Student: What is the target, and where is its site?

Tutor: It is a Streptomyces protein of peptidase inhibitor family I36, possibly a single domain. The site is mostly loops, with some strand and helix.

Student: The target sequence is: MRKSLFATAVAAAATAAVLLPTGPAASSPARPSATCAIDHFCLYENANGTGRRGSYMKGTDDVKRQGLRAARSAWNRTNQYWCVWSQDEYRGTKVIVQPNEGLKNLGGAYRSALPASSIRC

The starting binder, a nanobody, is: QVQLVETGGGLVQTGGSLRLSCKASGRGFSIVSMGWFRQAPGKERDFVAKIFWRFGVTTYADSVKGRFTISRDNASNMVYLLMNNLKPEDTAVYYCAAKVILPGSRNPDDPKDYWGQGTQVTVSS

Tutor: Numbering runs sequentially along each chain, with no antibody scheme. Every structure and binding outcome here is computed rather than measured.

Student: The start is our incumbent, and has no reliable pose to read contacts from. Weaker or stronger: the binder with p.Phe52Lys and p.Phe55Tyr, both in CDR2?

Tutor: Weaker, by prediction. The pose remains uncertain, so contacts offer no explanation.

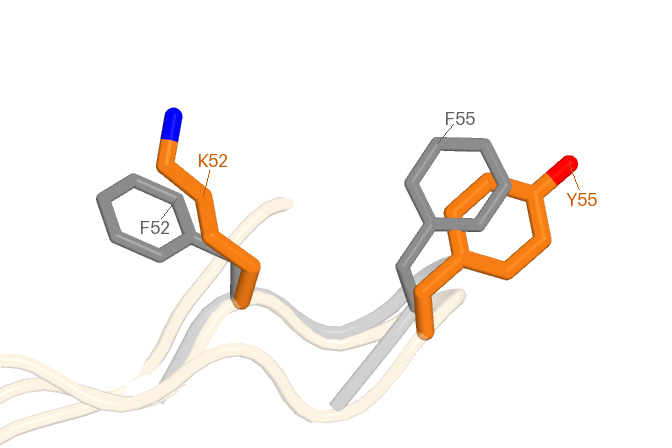
Edits p.Phe52Lys and p.Phe55Tyr, with no target residue near enough to draw; close-ups show old side chains gray, new ones orange and target residues blue. Only one of the repeated predictions is pictured each time, with dashes for its possible hydrogen bonds; only those that persist from model to model count as bonds in the text.

Student: How does binding shift with p.Phe55Glu and p.Val57Asp in CDR2, plus p.Lys99Arg in CDR3?

Tutor: Predicted binding shifts downward. With no trustworthy pose before or after, no single edit can be blamed.

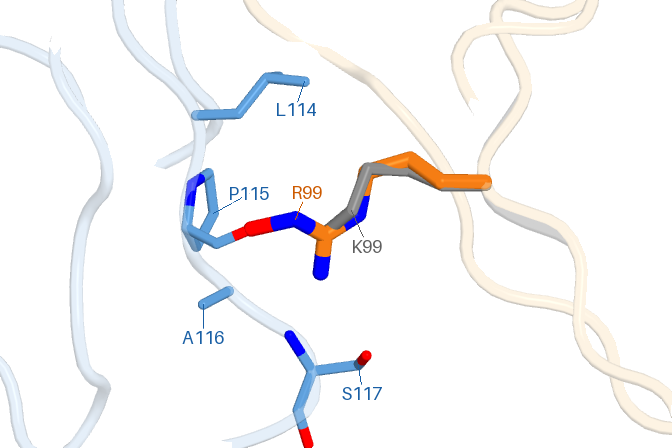
Edit p.Lys99Arg with target Leu114, Pro115, Ala116 and Ser117.

Student: True or false: p.Lys50Arg in CDR2, with p.Lys99Arg, would cost some binding.

Tutor: True, a loss is predicted. Both keep their positive charge, but the placement is still too doubtful to interpret.

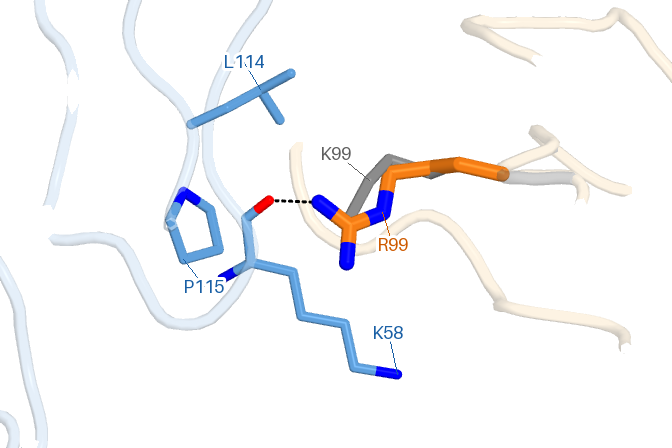
Edit p.Lys99Arg with target Lys58, Leu114 and Pro115.

Student: If we introduce p.Phe52Ser alone, should we expect improvement?

Tutor: Yes, a large one is expected, and this becomes the incumbent. A credible pose appears, with Ser52 hydrogen-bonding to target Glu89 and resting against Tyr90. A small polar side chain probably fits beside the carboxylate better than a bulky ring.

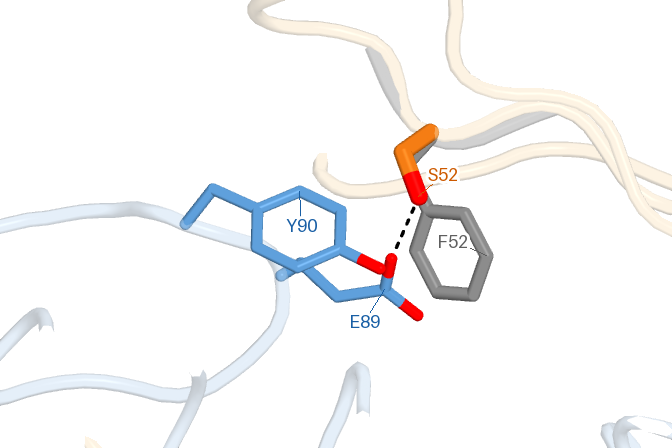
Edit p.Phe52Ser with target Glu89 and Tyr90.

Student: Binder Val32, in CDR1, lies against target Glu89 and Arg91. Does p.Val32Trp, with the reversal p.Ser52Phe, improve affinity?

Tutor: No, predicted affinity drops. In a different pose, Trp32 hydrogen-bonds to the Glu89 backbone and meets Arg91, while Phe52 touches target Asp61, Glu89 and Tyr90. Losing serine's hydrogen bond may contribute, but the edits aren't separated.

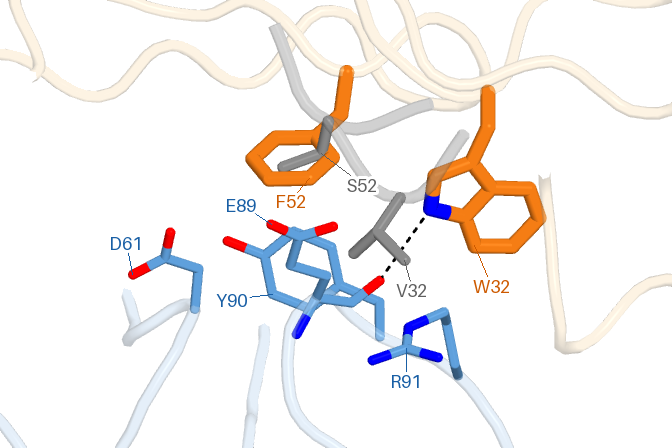
Edits p.Ser52Phe and p.Val32Trp with target Asp61, Glu89, Tyr90 and Arg91.

Student: The incumbent's Ser52 contacts target Glu89 and Tyr90. Weaker or stronger with p.Ser52Asn?

Tutor: Neither, in the model, so serine stays. Asn52 keeps those contacts and adds a hydrogen bond to the Glu89 backbone, while binder Val57 reaches target Leu114. Either small polar residue seems to serve.

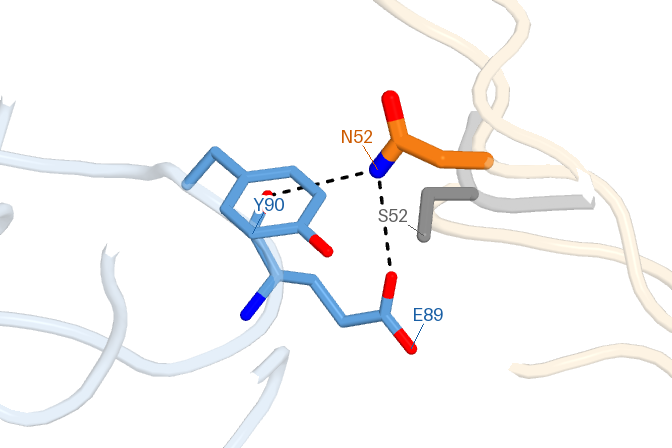
Edit p.Ser52Asn with target Glu89 and Tyr90.

Student: In CDR3, Ala98 grazes target Phe6, while Lys99 leans on it and forms salt bridges with Asp88 and Glu89. How does binding shift with p.Ala98Phe and p.Lys99Ser?

Tutor: Sharply downward, the model predicts. The binder sits differently, with Ser99 against target Ile119 and Phe98 just brushing it. The lost salt bridges are a likely cause, though the added bulk could also matter.

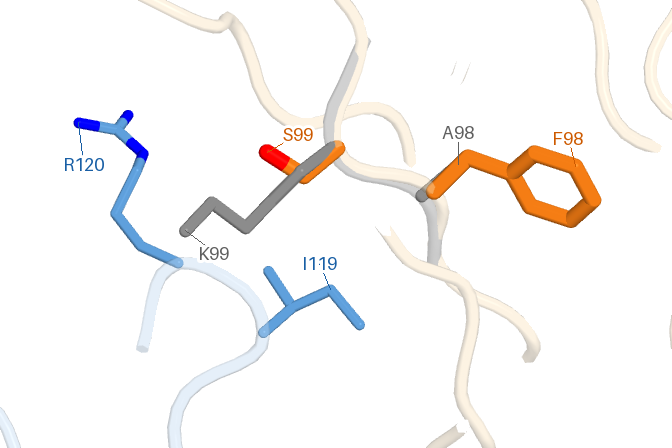
Edits p.Lys99Ser and p.Ala98Phe with target Ile119 and Arg120.

Student: Ser52 and Lys99 engage target Glu89 and its neighbours, and CDR3's Asp113 skims target Ser4 and Leu5. True or false: p.Ser52Asn, p.Lys99Arg and p.Asp113Val together would cost binding.

Tutor: False; a gain is predicted, and all three enter the incumbent. Asn52 bonds to the Glu89 backbone and touches Tyr90. Arg99 keeps the bridges to Asp88 and Glu89 despite nearing the like-charged target Arg91, and Val113 has no stable contact. Asparagine alone was neutral, so the gain probably involves the other edits.

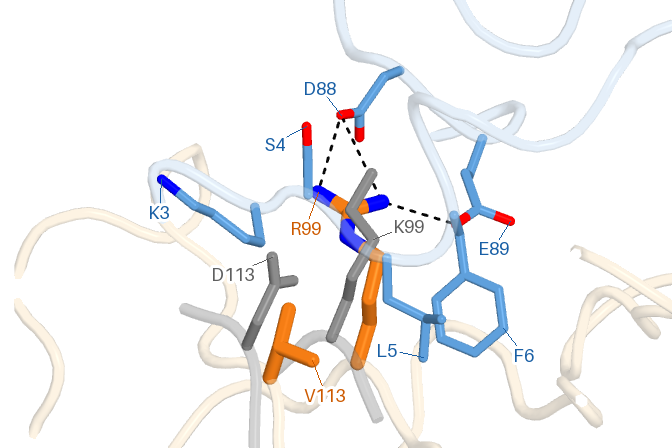
Edits p.Lys99Arg and p.Asp113Val with target Lys3, Ser4, Leu5, Phe6, Asp88 and Glu89.

Student: Given those Asn52 contacts with Glu89 and Tyr90, should we expect p.Asn52Phe to improve the binder?

Tutor: No, expect a decline. Phe52 touches target Asp61, Glu89 and Tyr90 but cannot supply the hydrogen bond. The pose shifts, and binder Val57 loses Tyr90 while Arg99 settles against Glu89. This isolated edit supports a preference for something small and polar.

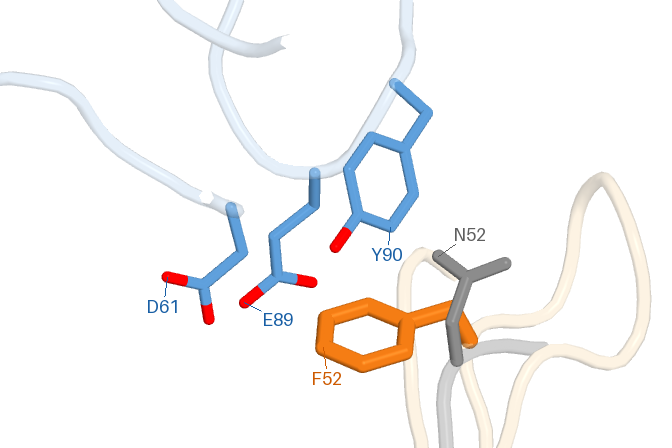
Edit p.Asn52Phe with target Asp61, Glu89 and Tyr90.

Student: Arg54, in CDR2, makes only glancing contact with target Tyr90. Does p.Arg54Tyr improve affinity?

Tutor: No, predicted affinity falls steeply, and the pose becomes unreliable. So faint a contact doesn't explain that; perhaps arginine's charge or its effect on the loop matters.

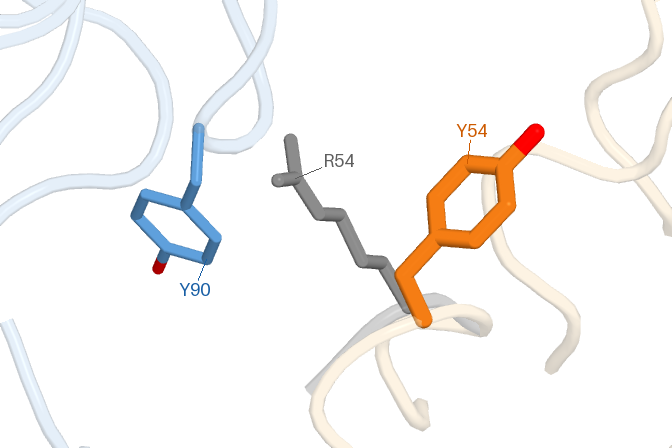
Edit p.Arg54Tyr, laid onto the incumbent's pose, with target Tyr90.

Student: Ile101, in CDR3, brushes target Arg91. Weaker or stronger with p.Ile101Leu?

Tutor: Neither, by prediction, so isoleucine stays. Leucine brushes Arg91 too, and this marginal position apparently accepts either isomer.

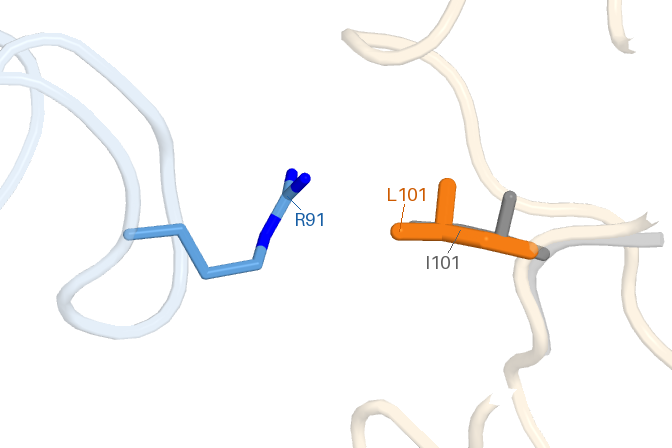
Edit p.Ile101Leu with target Arg91.

Student: Val32 contacts target Glu89 and Arg91; Phe55 nestles against Trp85, Tyr90 and Ile119; and CDR3's Asp109 touches and hydrogen-bonds to Gln87. How does binding shift with p.Val32Ile, p.Phe55Tyr and p.Asp109Gly?

Tutor: Downward, in the model. Ile32 keeps its partners, but Tyr55 loses Ile119 and Gly109 only skims Gln87 and Arg91. The pose moves, and binder Asn52 loses its bond to the Glu89 backbone. Any of these losses could contribute.

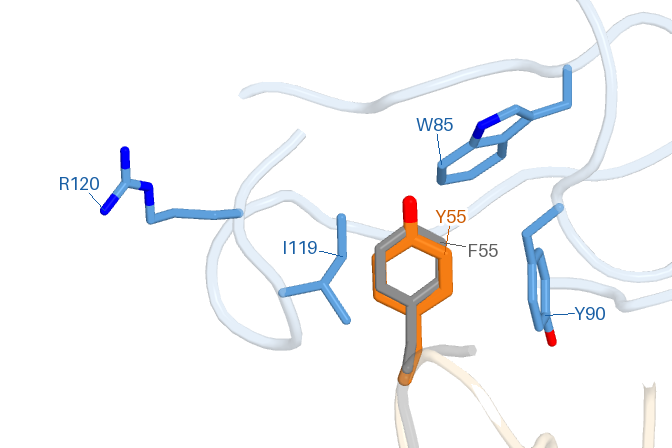
Edit p.Phe55Tyr with target Trp85, Tyr90, Ile119 and Arg120.

Student: Neither Gly35 in CDR1 nor Thr59 in CDR2 makes lasting target contact. True or false: p.Gly35Ser with p.Thr59Leu would cost binding.

Tutor: False; predicted binding rises, and both join the incumbent. Ser35 still has no steady partner, and Leu59 only grazes target Asp61 and Arg65. The pose adjusts, bringing binder Pro111 against Arg91, while Asn52 loses its bond to the Glu89 backbone. The benefit may come indirectly from that reseating, and neither edit can claim it alone.

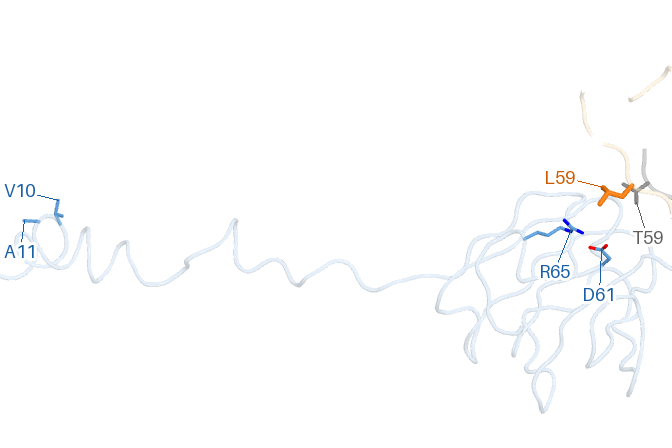
Edit p.Thr59Leu with target Val10, Ala11, Asp61 and Arg65.

Student: Arg99 bridges target Asp88 and Glu89, close to Arg91. If we introduce p.Arg99Gly, should we expect improvement?

Tutor: No, a decline is expected. Gly99 loses those contacts, and binder Ser33 loses its hydrogen bond to Glu89, although Asn52 gains bonds to that residue. The salt bridges seem to outweigh any repulsion from Arg91.

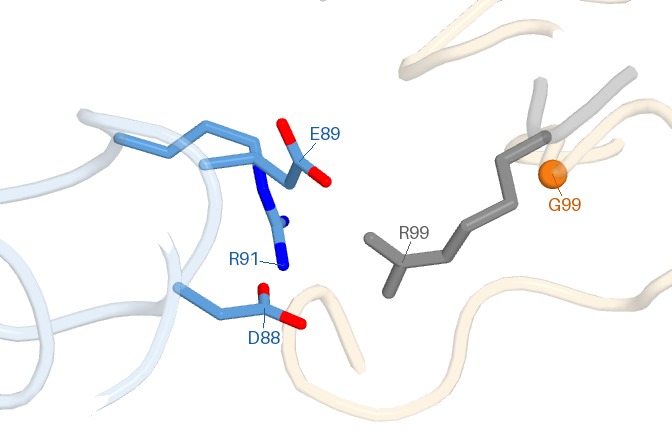
Edit p.Arg99Gly with target Asp88, Glu89 and Arg91.

Student: The incumbent's Ser33, in CDR1, hydrogen-bonds to target Glu89. Phe55 meets Trp85, Tyr90 and Ile119, and Val57 meets Tyr90 and Leu114. Do p.Ser33Asp, p.Phe55Tyr and p.Val57Gln improve affinity?

Tutor: No, computed affinity drops heavily, leaving no dependable pose. Aspartate could repel Glu89, and the other edits bring polar groups to a hydrophobic patch, but their shares are unknown.

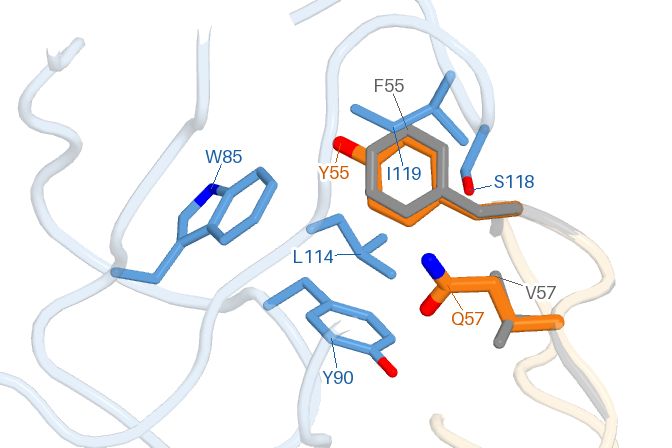
Edits p.Phe55Tyr and p.Val57Gln, laid onto the incumbent's pose, with target Trp85, Tyr90, Leu114, Ser118 and Ile119.

Student: Leu59 grazes target Asp61 and Arg65, Arg99 bridges Asp88 and Glu89, and Ile101 now has no steady contact. Weaker or stronger with p.Leu59Thr, p.Arg99Lys and p.Ile101Leu?

Tutor: Weaker, by prediction. Thr59 loses contact, Lys99 keeps the bridges and Leu101 skims Arg91. Binder Asn52 gains hydrogen bonds to Glu89, but Pro111 leaves Arg91. Since p.Ile101Leu was neutral earlier, the two reversals are the likelier causes.

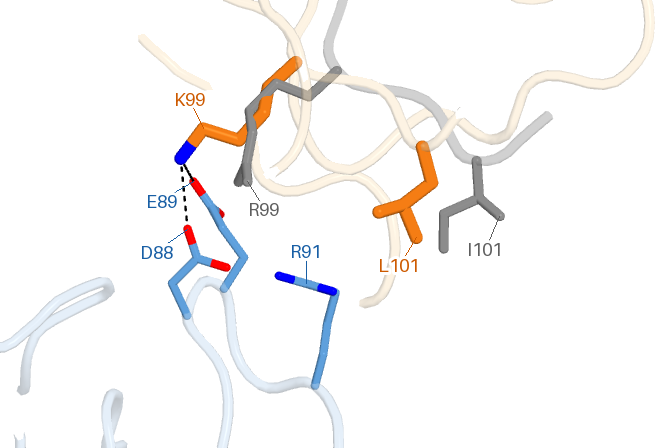
Edits p.Arg99Lys and p.Ile101Leu with target Asp88, Glu89 and Arg91.

Student: Which design is best overall?

Tutor: The incumbent from round thirteen, carrying p.Gly35Ser, p.Phe52Asn, p.Thr59Leu, p.Lys99Arg and p.Asp113Val. It is predicted to bind far better than the start, with a confidently modelled interface.

Its sequence is: QVQLVETGGGLVQTGGSLRLSCKASGRGFSIVSMSWFRQAPGKERDFVAKINWRFGVTLYADSVKGRFTISRDNASNMVYLLMNNLKPEDTAVYYCAARVILPGSRNPDDPKVYWGQGTQVTVSS

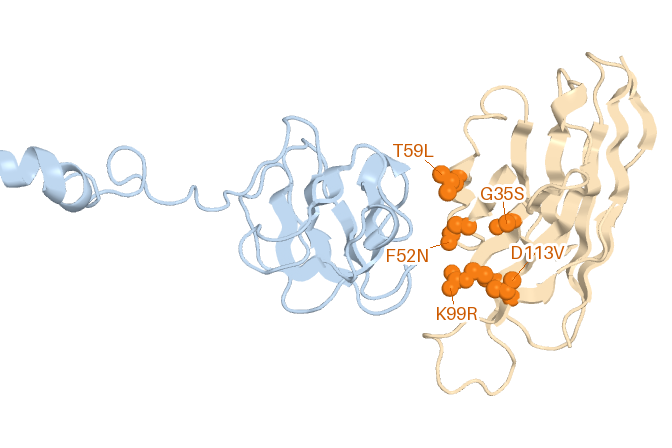
The whole final complex, with the target pale blue, the binder pale orange and side chains that differ from the start as orange spheres.

Student: So what does this target want from a binder?

Tutor: The predictions favor positive charge and hydrogen-bond donors around its acidic loop. Binder Arg99 pairs with target Asp88 and Glu89, Lys50 pairs with Asp61 and Glu89, and Ser33 bonds to Glu89. Binder position 52, beside target Tyr90, does best small and polar, as serine or asparagine.

Nonpolar side chains cover the neighbouring patch: binder Phe55 and Val57 lie against target Trp85, Tyr90, Leu114 and Ile119. Binder Val32 and Pro111 flank target Arg91, and Asp109 bonds to Gln87.

The predictions argue against phenylalanine at binder position 52, tyrosine at 54 and losing the charge at 99. Less certainly, because those edits came in groups, they discourage an acid at 33 and added polarity at 55 or 57.